Tuning a minibinder against a RelE/ParE family toxin

The surface this binder covered had a hydrophobic middle and a charged rim. Phenylalanine, methionine and leucine side chains lay beside a short stretch of strand, with acidic and basic residues around them. The target was a type II toxin-antitoxin system RelE/ParE family toxin from Cyanophyceae, and the binder was a helical miniprotein of 90 residues. All structures and binding outcomes described here were computed, not measured.

Target sequence: MGNYSFSAPARQDLRQIKNYMAQFSLSAASRFLDAFEEKCRLLADFPEMGRSREELAPSLRSLPVDKYVIFYRQIENGIQVERVLSGYRDLDEVFSEDEEN

Starting binder: SNEIVGGGLTKDNYEKLQLMLKAIQKAFKKVEAEGTPEAKDELNALMDGFAIFAKKRKIPAKTVVNFLKDQGVAPKNLKLLKKLIKKIYQ

This is the structural model for those sequences.
């Protein structure tokens, strides 16, 4: 069985999403968290199930969950979730900062 | 494991296809319940990942379709998956 972990930015992304959703519906926030964890478990066992996103960053992959997208990389025994972002966000802006150093 | 467990699938491939199909079946139910673009995007992404995985494992398309039938996938959902498998395997 593979494992999943979170980068520091991904943990912050998730916290912000949880807080945002909880302001309007605790049940919606709970359902999102359940779906999110289910997808992370799936990706940890099957890292190639998500779509390749080499155009955004090396070795990056993605899988949508609700209105958000899990961005992750395969690691030796699972995945690391790099970001969790809205599907409407300008992704060039988010990932281009890593390329500029 | 290289051991064939039926229908031309290794034990490892069979178990992995079962886990991915479980996620796909839940996504089909979510689309039926909600009908949102987001639910459909999740379903499509999972179906794509399933077909791409099966192709990378060099599982013949016929073997994948027979697996889906044996797992009891509803006829309309099977039709969608068959179309996708044909498209990705080309």
């Amino acid at each position: 069985m593979g494992n999943y972990s979170f980068s520091a930015p991904a943990r912050q992304d998730l916290r912000q999403i949880k807080n945002y959703m909880a302001q309007f519906s605790l049940s919606a926030a709970s359902r999102f968290l359940d779906a999110f964890e289910e997808k992370c478990r799936l990706l940890a066992d099957f890292p190639e199930m998500g779509r390749s996103r080499e155009e955004l960053a090396p070795s990056l992959r993605s899988l949508p969950v609700d209105k958000y997208v899990i961005f992750y990389r395969q690691i030796e025994n699972g995945i690391q979730v790099e970001r969790v972002l809205s599907g409407y966000r300008d992704l060039d802006e988010v990932f281009s900062e890593d390329e500029e150093n | 494991s290289n051991e064939i467990v039926g229908g031309g699938l290794t034990k490892d491939n069979y178990e992995k296809l079962q886990l991915m199909l479980k996620a796909i079946q839940k996504a089909f139910k979510k689309v039926e319940a909600e009908g949102t673009p987001e639910a459909k995007d999740e379903l499509n992404a999972l179906m794509d990942g399933f077909a791409i995985f099966a192709k990378k494992r060099k599982i013949p398309a016929k073997t994948v379709v027979n697996f889906l039938k044996d797992q009891g996938v509803a006829p309309k959902n099977l039709k969608l998956l068959k179309k996708l498998i044909k498209k990705i395997y080309q």

On the binder's first helix, K16, L19 and M20 gathered around target F46, with M20 also reaching target M49. A23 rested on target L42, and K26 formed a salt bridge with target E38. On the second helix, binder E38, E42 and A45 followed the target from P64 to K67, while L46 met target M49 and K56 paired with target E48. Each variant was made from the template, meaning the best design up to that point.

The M20E and F53Y variant was predicted to bind far less tightly than the template. Binder M20 had lain against target F46 and M49, and F53 had grazed target F46. The variant could not be placed reliably on the target. A charge in that oily patch is a plausible cause, although the two mutations were not separated.

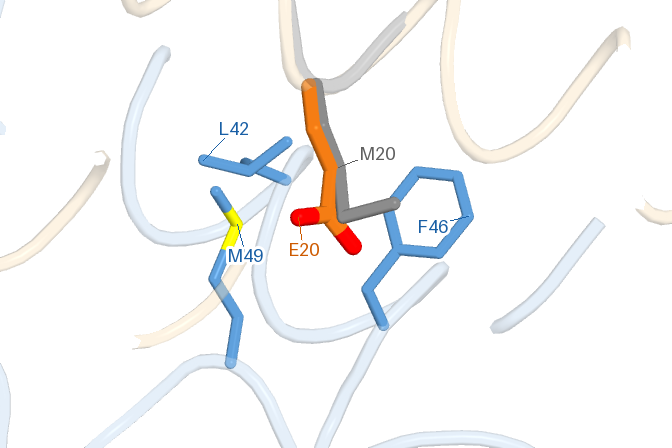
Binder M20E, laid onto the earlier design's pose near target L42, F46 and M49, with the old side chain gray, the new one orange and target residues blue. Dashes in these pictures mark polar contacts in a single prediction; the text counts only contacts that most of the models share.

With E38K and A45S, binding was expected to stay about level. Binder residue 38 traded target D66 for P64 and kept K67. S45 gave up alanine's contact with target P64 but hydrogen bonded to the backbone of target M49 and R51, while binder E42 lost its hydrogen bond to the backbone of target D66. Gains and losses may have cancelled, and the template stayed.

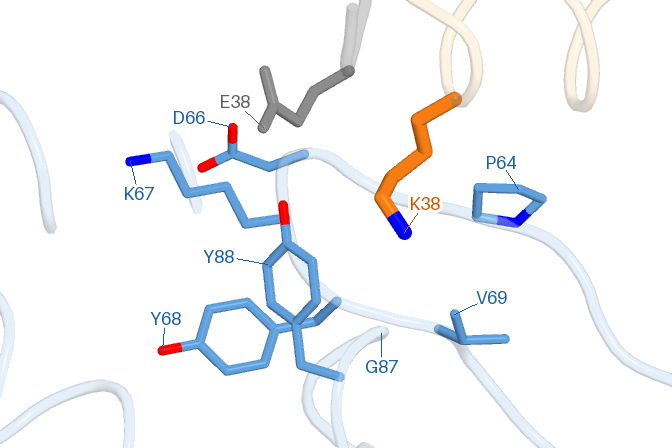
Binder E38K beside target P64, D66, K67 and Y88.

When F53W was applied alone, predicted binding went up sharply. Phenylalanine at this second-helix position had only brushed target F46, whereas tryptophan settled against it. The larger ring system probably closed a gap and covered more hydrophobic surface. This variant became the template.

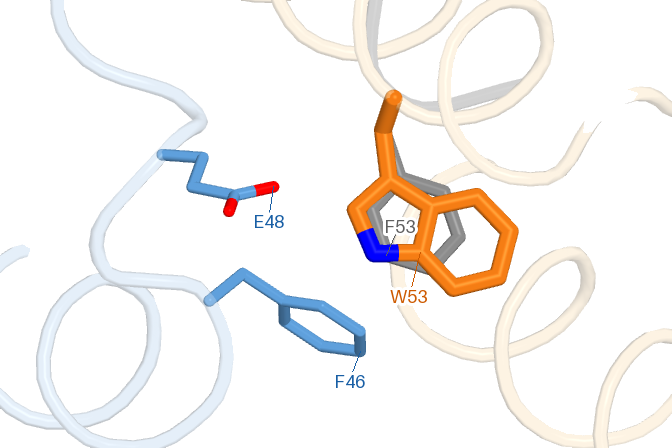
Binder F53W with target F46 and E48.

As a result of K16I and A23S, computed affinity fell steeply. I16 still met target F46, but S23 only skimmed target E38 and L42, where alanine had sat snugly on the leucine. A hydroxyl may suit that spot poorly, though either mutation could be responsible. Among other shifts, binder K30 gained a salt bridge to target D66 as binder E38 lost touch with it.

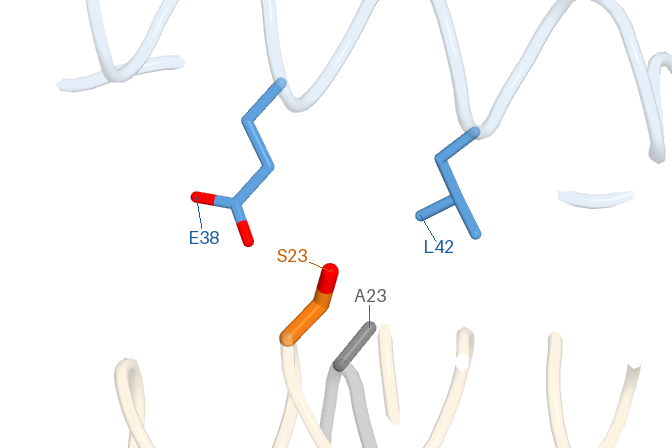
Binder A23S with target E38 and L42.

Against the template, K16R with K26N was predicted to make a poorer binder. Arginine kept the contact with target F46, but the short, neutral N26 hardly reached target E38. Losing the lysine's salt bridge there is a likely contributor.

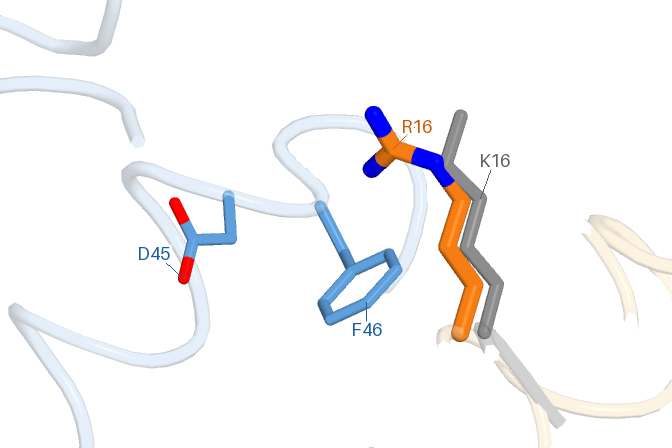
Binder K16R beside target D45 and F46.

E38Q was unfavorable for modelled binding. Like the glutamate in the template, glutamine lay against target D66 and K67 and hydrogen bonded to target Y88, so the contacts did not explain the loss. A negative charge near target K67 may have mattered.

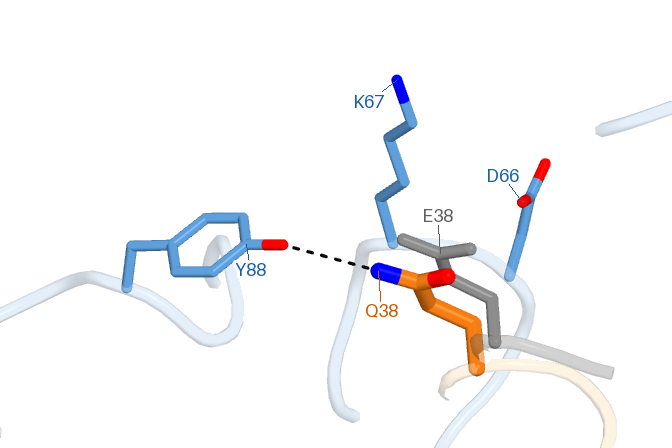
Binder E38Q with target D66, K67 and Y88.

The D41E and W53F variant was expected to bind much less tightly. Binder residue 41 stayed at the fringe of target P64 with either acid. F53, however, lost tryptophan's hold on target F46 and merely brushed target E48. Since this undid the earlier gain, the smaller ring was the likelier cause.

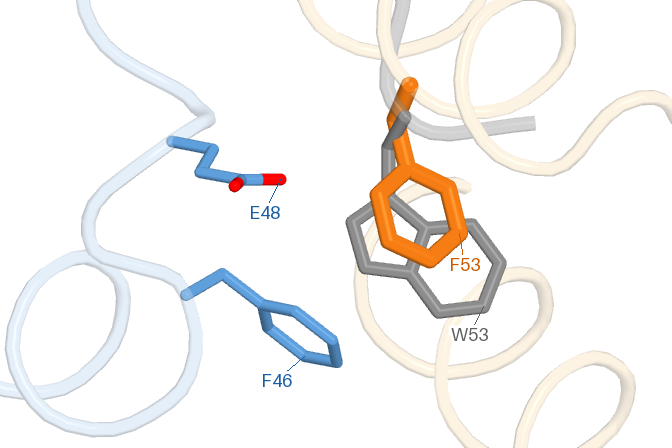
Binder W53F with target F46 and E48.

With E38Q and F50Y together, binding was expected to decrease. Q38 again kept the glutamate's contacts, and binder residue 50 made only glancing contact with target M49, with or without the hydroxyl. The outcome resembled that of E38Q alone, with no sign that tyrosine compensated.

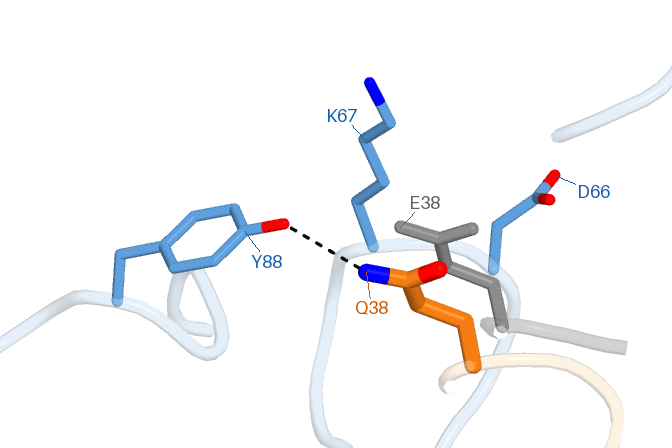
Binder E38Q, from the variant with F50Y, near target D66, K67 and Y88.

When F50I was applied, predicted binding dropped a long way. Both side chains scarcely reached target M49, so direct contacts offered no explanation. The aromatic ring may have supported the binder's own helix packing in a way that a smaller, branched side chain could not.

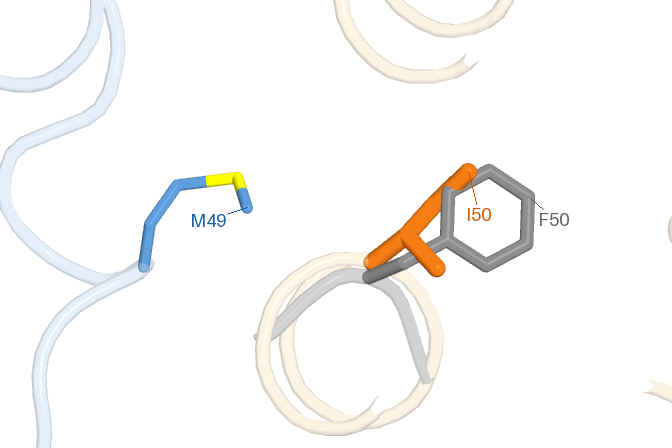
Binder F50I near target M49.

As a result of L19I and M20V, computed affinity increased. The partners were unchanged: both first-helix residues lay on target F46, and residue 20 also met target M49. The branched pair may have fitted more neatly, and valine has less flexibility to lose on binding than methionine. Neither mutation was tested alone, and both joined W53 in the template.

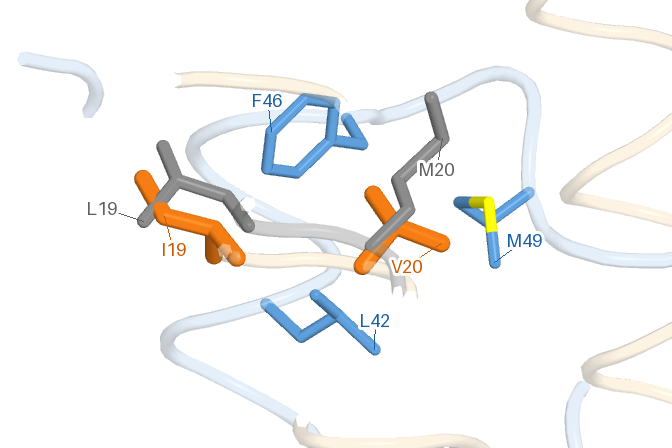
Binder L19I and M20V with target L42, F46 and M49.

Against this new template, E42Y with G49L was predicted to make a far poorer binder. E42 had lain along target P64 and V65 and hydrogen bonded to the backbone of target D66, while G49 sat just within reach of target M49. No dependable bound arrangement emerged, perhaps because the added bulk kept the second helix from seating.

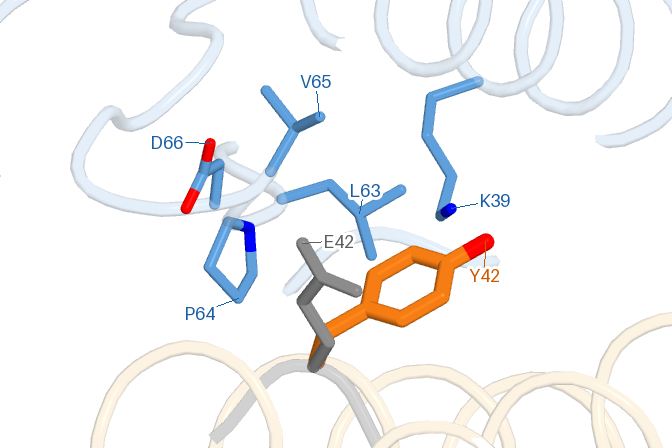
Binder E42Y, laid onto the earlier design's pose, near target K39 and L63 to D66.

D41K with E42M was strongly unfavorable for predicted binding. Binder residue 41 remained marginal to target P64. M42 touched target K39 and V65 but could not replace glutamate's hydrogen bond to the target backbone, which may have been costly. Binder E38 also lost its bond to target Y88, and binder L46 came away from target L63, its partner in the template.

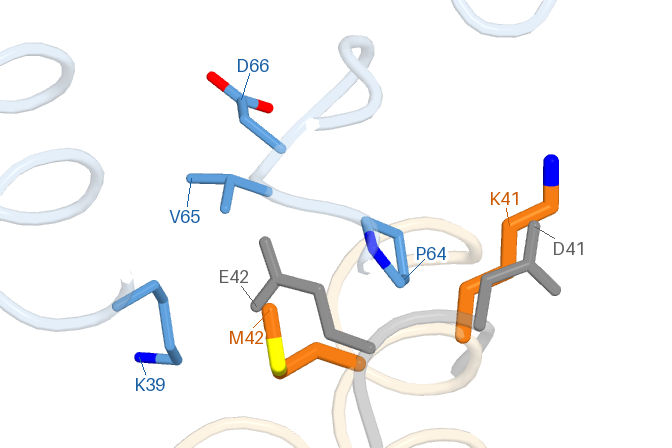
Binder D41K and E42M with target K39, P64, V65 and D66.

The V20Q and W53F variant was predicted to bind less tightly. Both new residues still met target F46, and Q20 kept target M49, but a polar amide and a smaller ring probably covered that patch less well. Farther away, binder E38 slipped off target D66 and K67, and E42 off target V65.

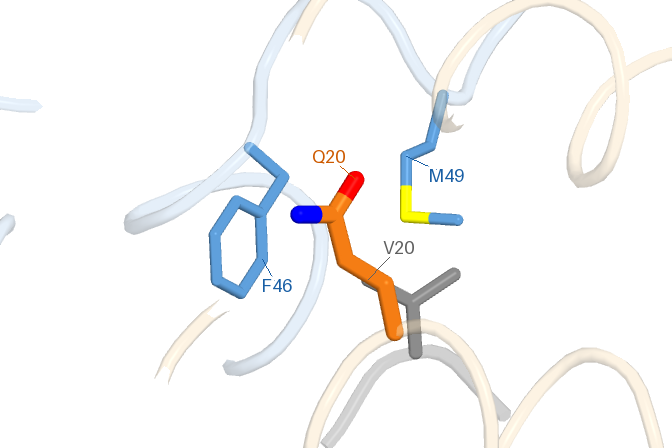
Binder V20Q with target F46 and M49.

With K30R and E38Q, binding was expected to decrease. On the first helix, R30 turned a faint contact with target D66 into a salt bridge. Q38 stayed against target D66 and K67 but lost the hydrogen bond to target Y88, and binder L46 left target L63. The new bridge apparently did not make up for neutralizing residue 38.

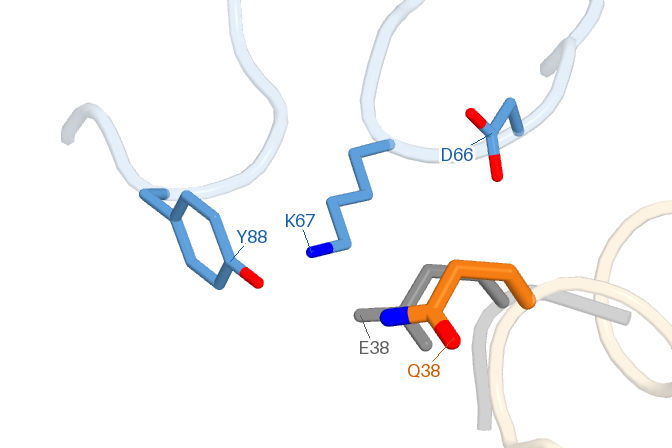
Binder E38Q, from the variant with K30R, near target D66, K67 and Y88.

When E42Y was applied by itself, modelled binding went far down. Tyrosine leaned on target K39 and L63 instead of P64 and V65, and the backbone hydrogen bond disappeared. As with methionine here, binder E38 lost target Y88 and L46 lost target L63. This suggests that a large, neutral side chain was a poor substitute for an acid so close to target K39.

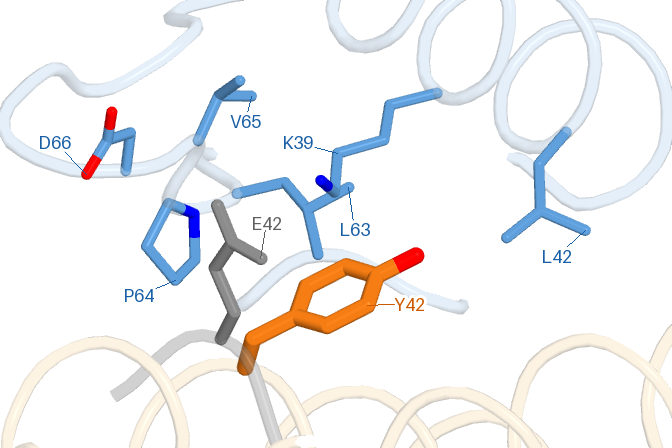
Binder E42Y with target K39, L42 and L63 to D66.

As a result of K16L and A45W, predicted affinity decreased greatly. Binder K16 had rested on target F46, and A45 on target P64, but the variant found no convincing position on the target. Tryptophan may have been too large for alanine's space, though losing the lysine could also have contributed.

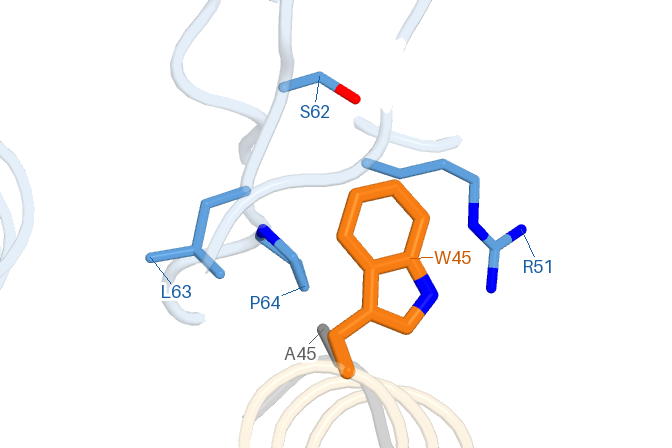
Binder A45W near target R51, S62, L63 and P64.

Against the template, G49F was predicted to leave a much poorer binder. Where glycine had hardly touched target M49, phenylalanine pressed against target F46, E48 and M49. Yet binder V20, E38 and L46 lost their contacts with target M49, Y88 and L63, respectively. The ring seems to have acted as a wedge, making local contacts at the expense of the wider fit.

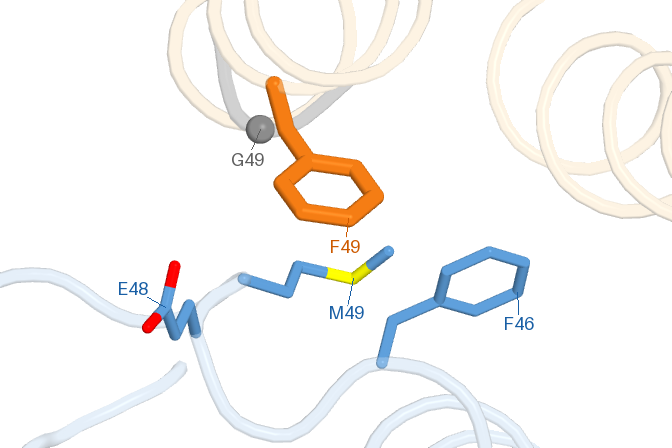
Binder G49F with target F46, E48 and M49.

K16I alone was highly unfavorable for computed binding. Isoleucine still lay on target F46, but neighboring binder I19 no longer did, and binder L46 moved from target L63 to M49. Lysine's long, flexible chain may share that ring more easily, and its charge may complement nearby target D45.

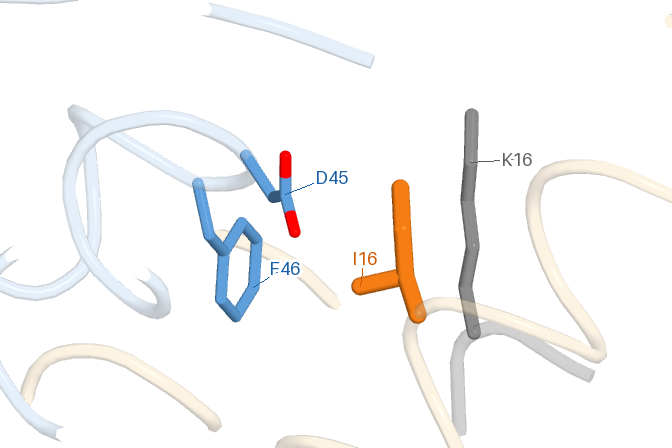
Binder K16I beside target D45 and F46.

The L46F and L84A variant was expected to bind more tightly than the template. Binder L46 had lain only on target L63, whereas phenylalanine spanned target K39, L42, M49 and L63. Binder A45 and I52 gained contacts with target G50 and E48, respectively, although binder E38 and E42 lost their hydrogen bonds. Residue 84, on the binder's fourth helix, made no lasting target contact in either form. Better filling of the hydrophobic middle is therefore the likelier explanation, but neither mutation was tested alone. Both were kept.

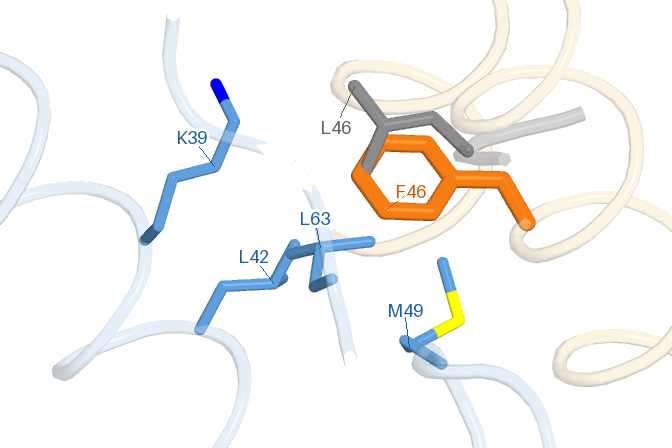
Binder L46F with target K39, L42, M49 and L63.

That variant was the best overall, carrying L19I, M20V, L46F, F53W and L84A. It was predicted to bind far better than the starting binder, through a confidently modelled interface.

Final binder: SNEIVGGGLTKDNYEKLQIVLKAIQKAFKKVEAEGTPEAKDELNAFMDGFAIWAKKRKIPAKTVVNFLKDQGVAPKNLKLLKKAIKKIYQ

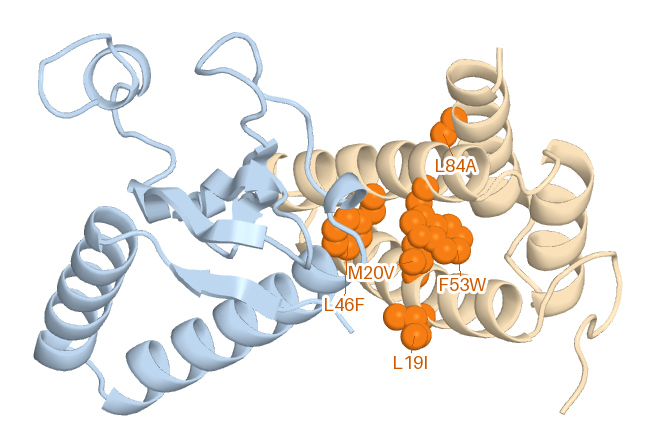
The whole final complex, with the target pale blue, the binder pale orange and side chains that differ from the start as orange spheres.

Against this target, the predictions favored a close hydrophobic fit in the middle. Binder I19, V20 and the large ring of W53 surrounded target F46, joined by the long chain of K16. Binder A23 sat on target L42, and an aromatic at binder position 46 reached across target L42, M49 and L63. Around the rim, the predictions favored complementary charges: binder K26 and K56 paired with target E38 and E48, and binder E38 and E42 with target K67 and K39.

They also favored keeping binder positions 45 and 49 small and position 50 aromatic. The mutations to avoid, some judged only in pairs, were polar side chains at binder positions 20 and 23, branched hydrophobic ones at 16, a smaller ring at 53, and neutral replacements for the charges at 26, 38 and 42.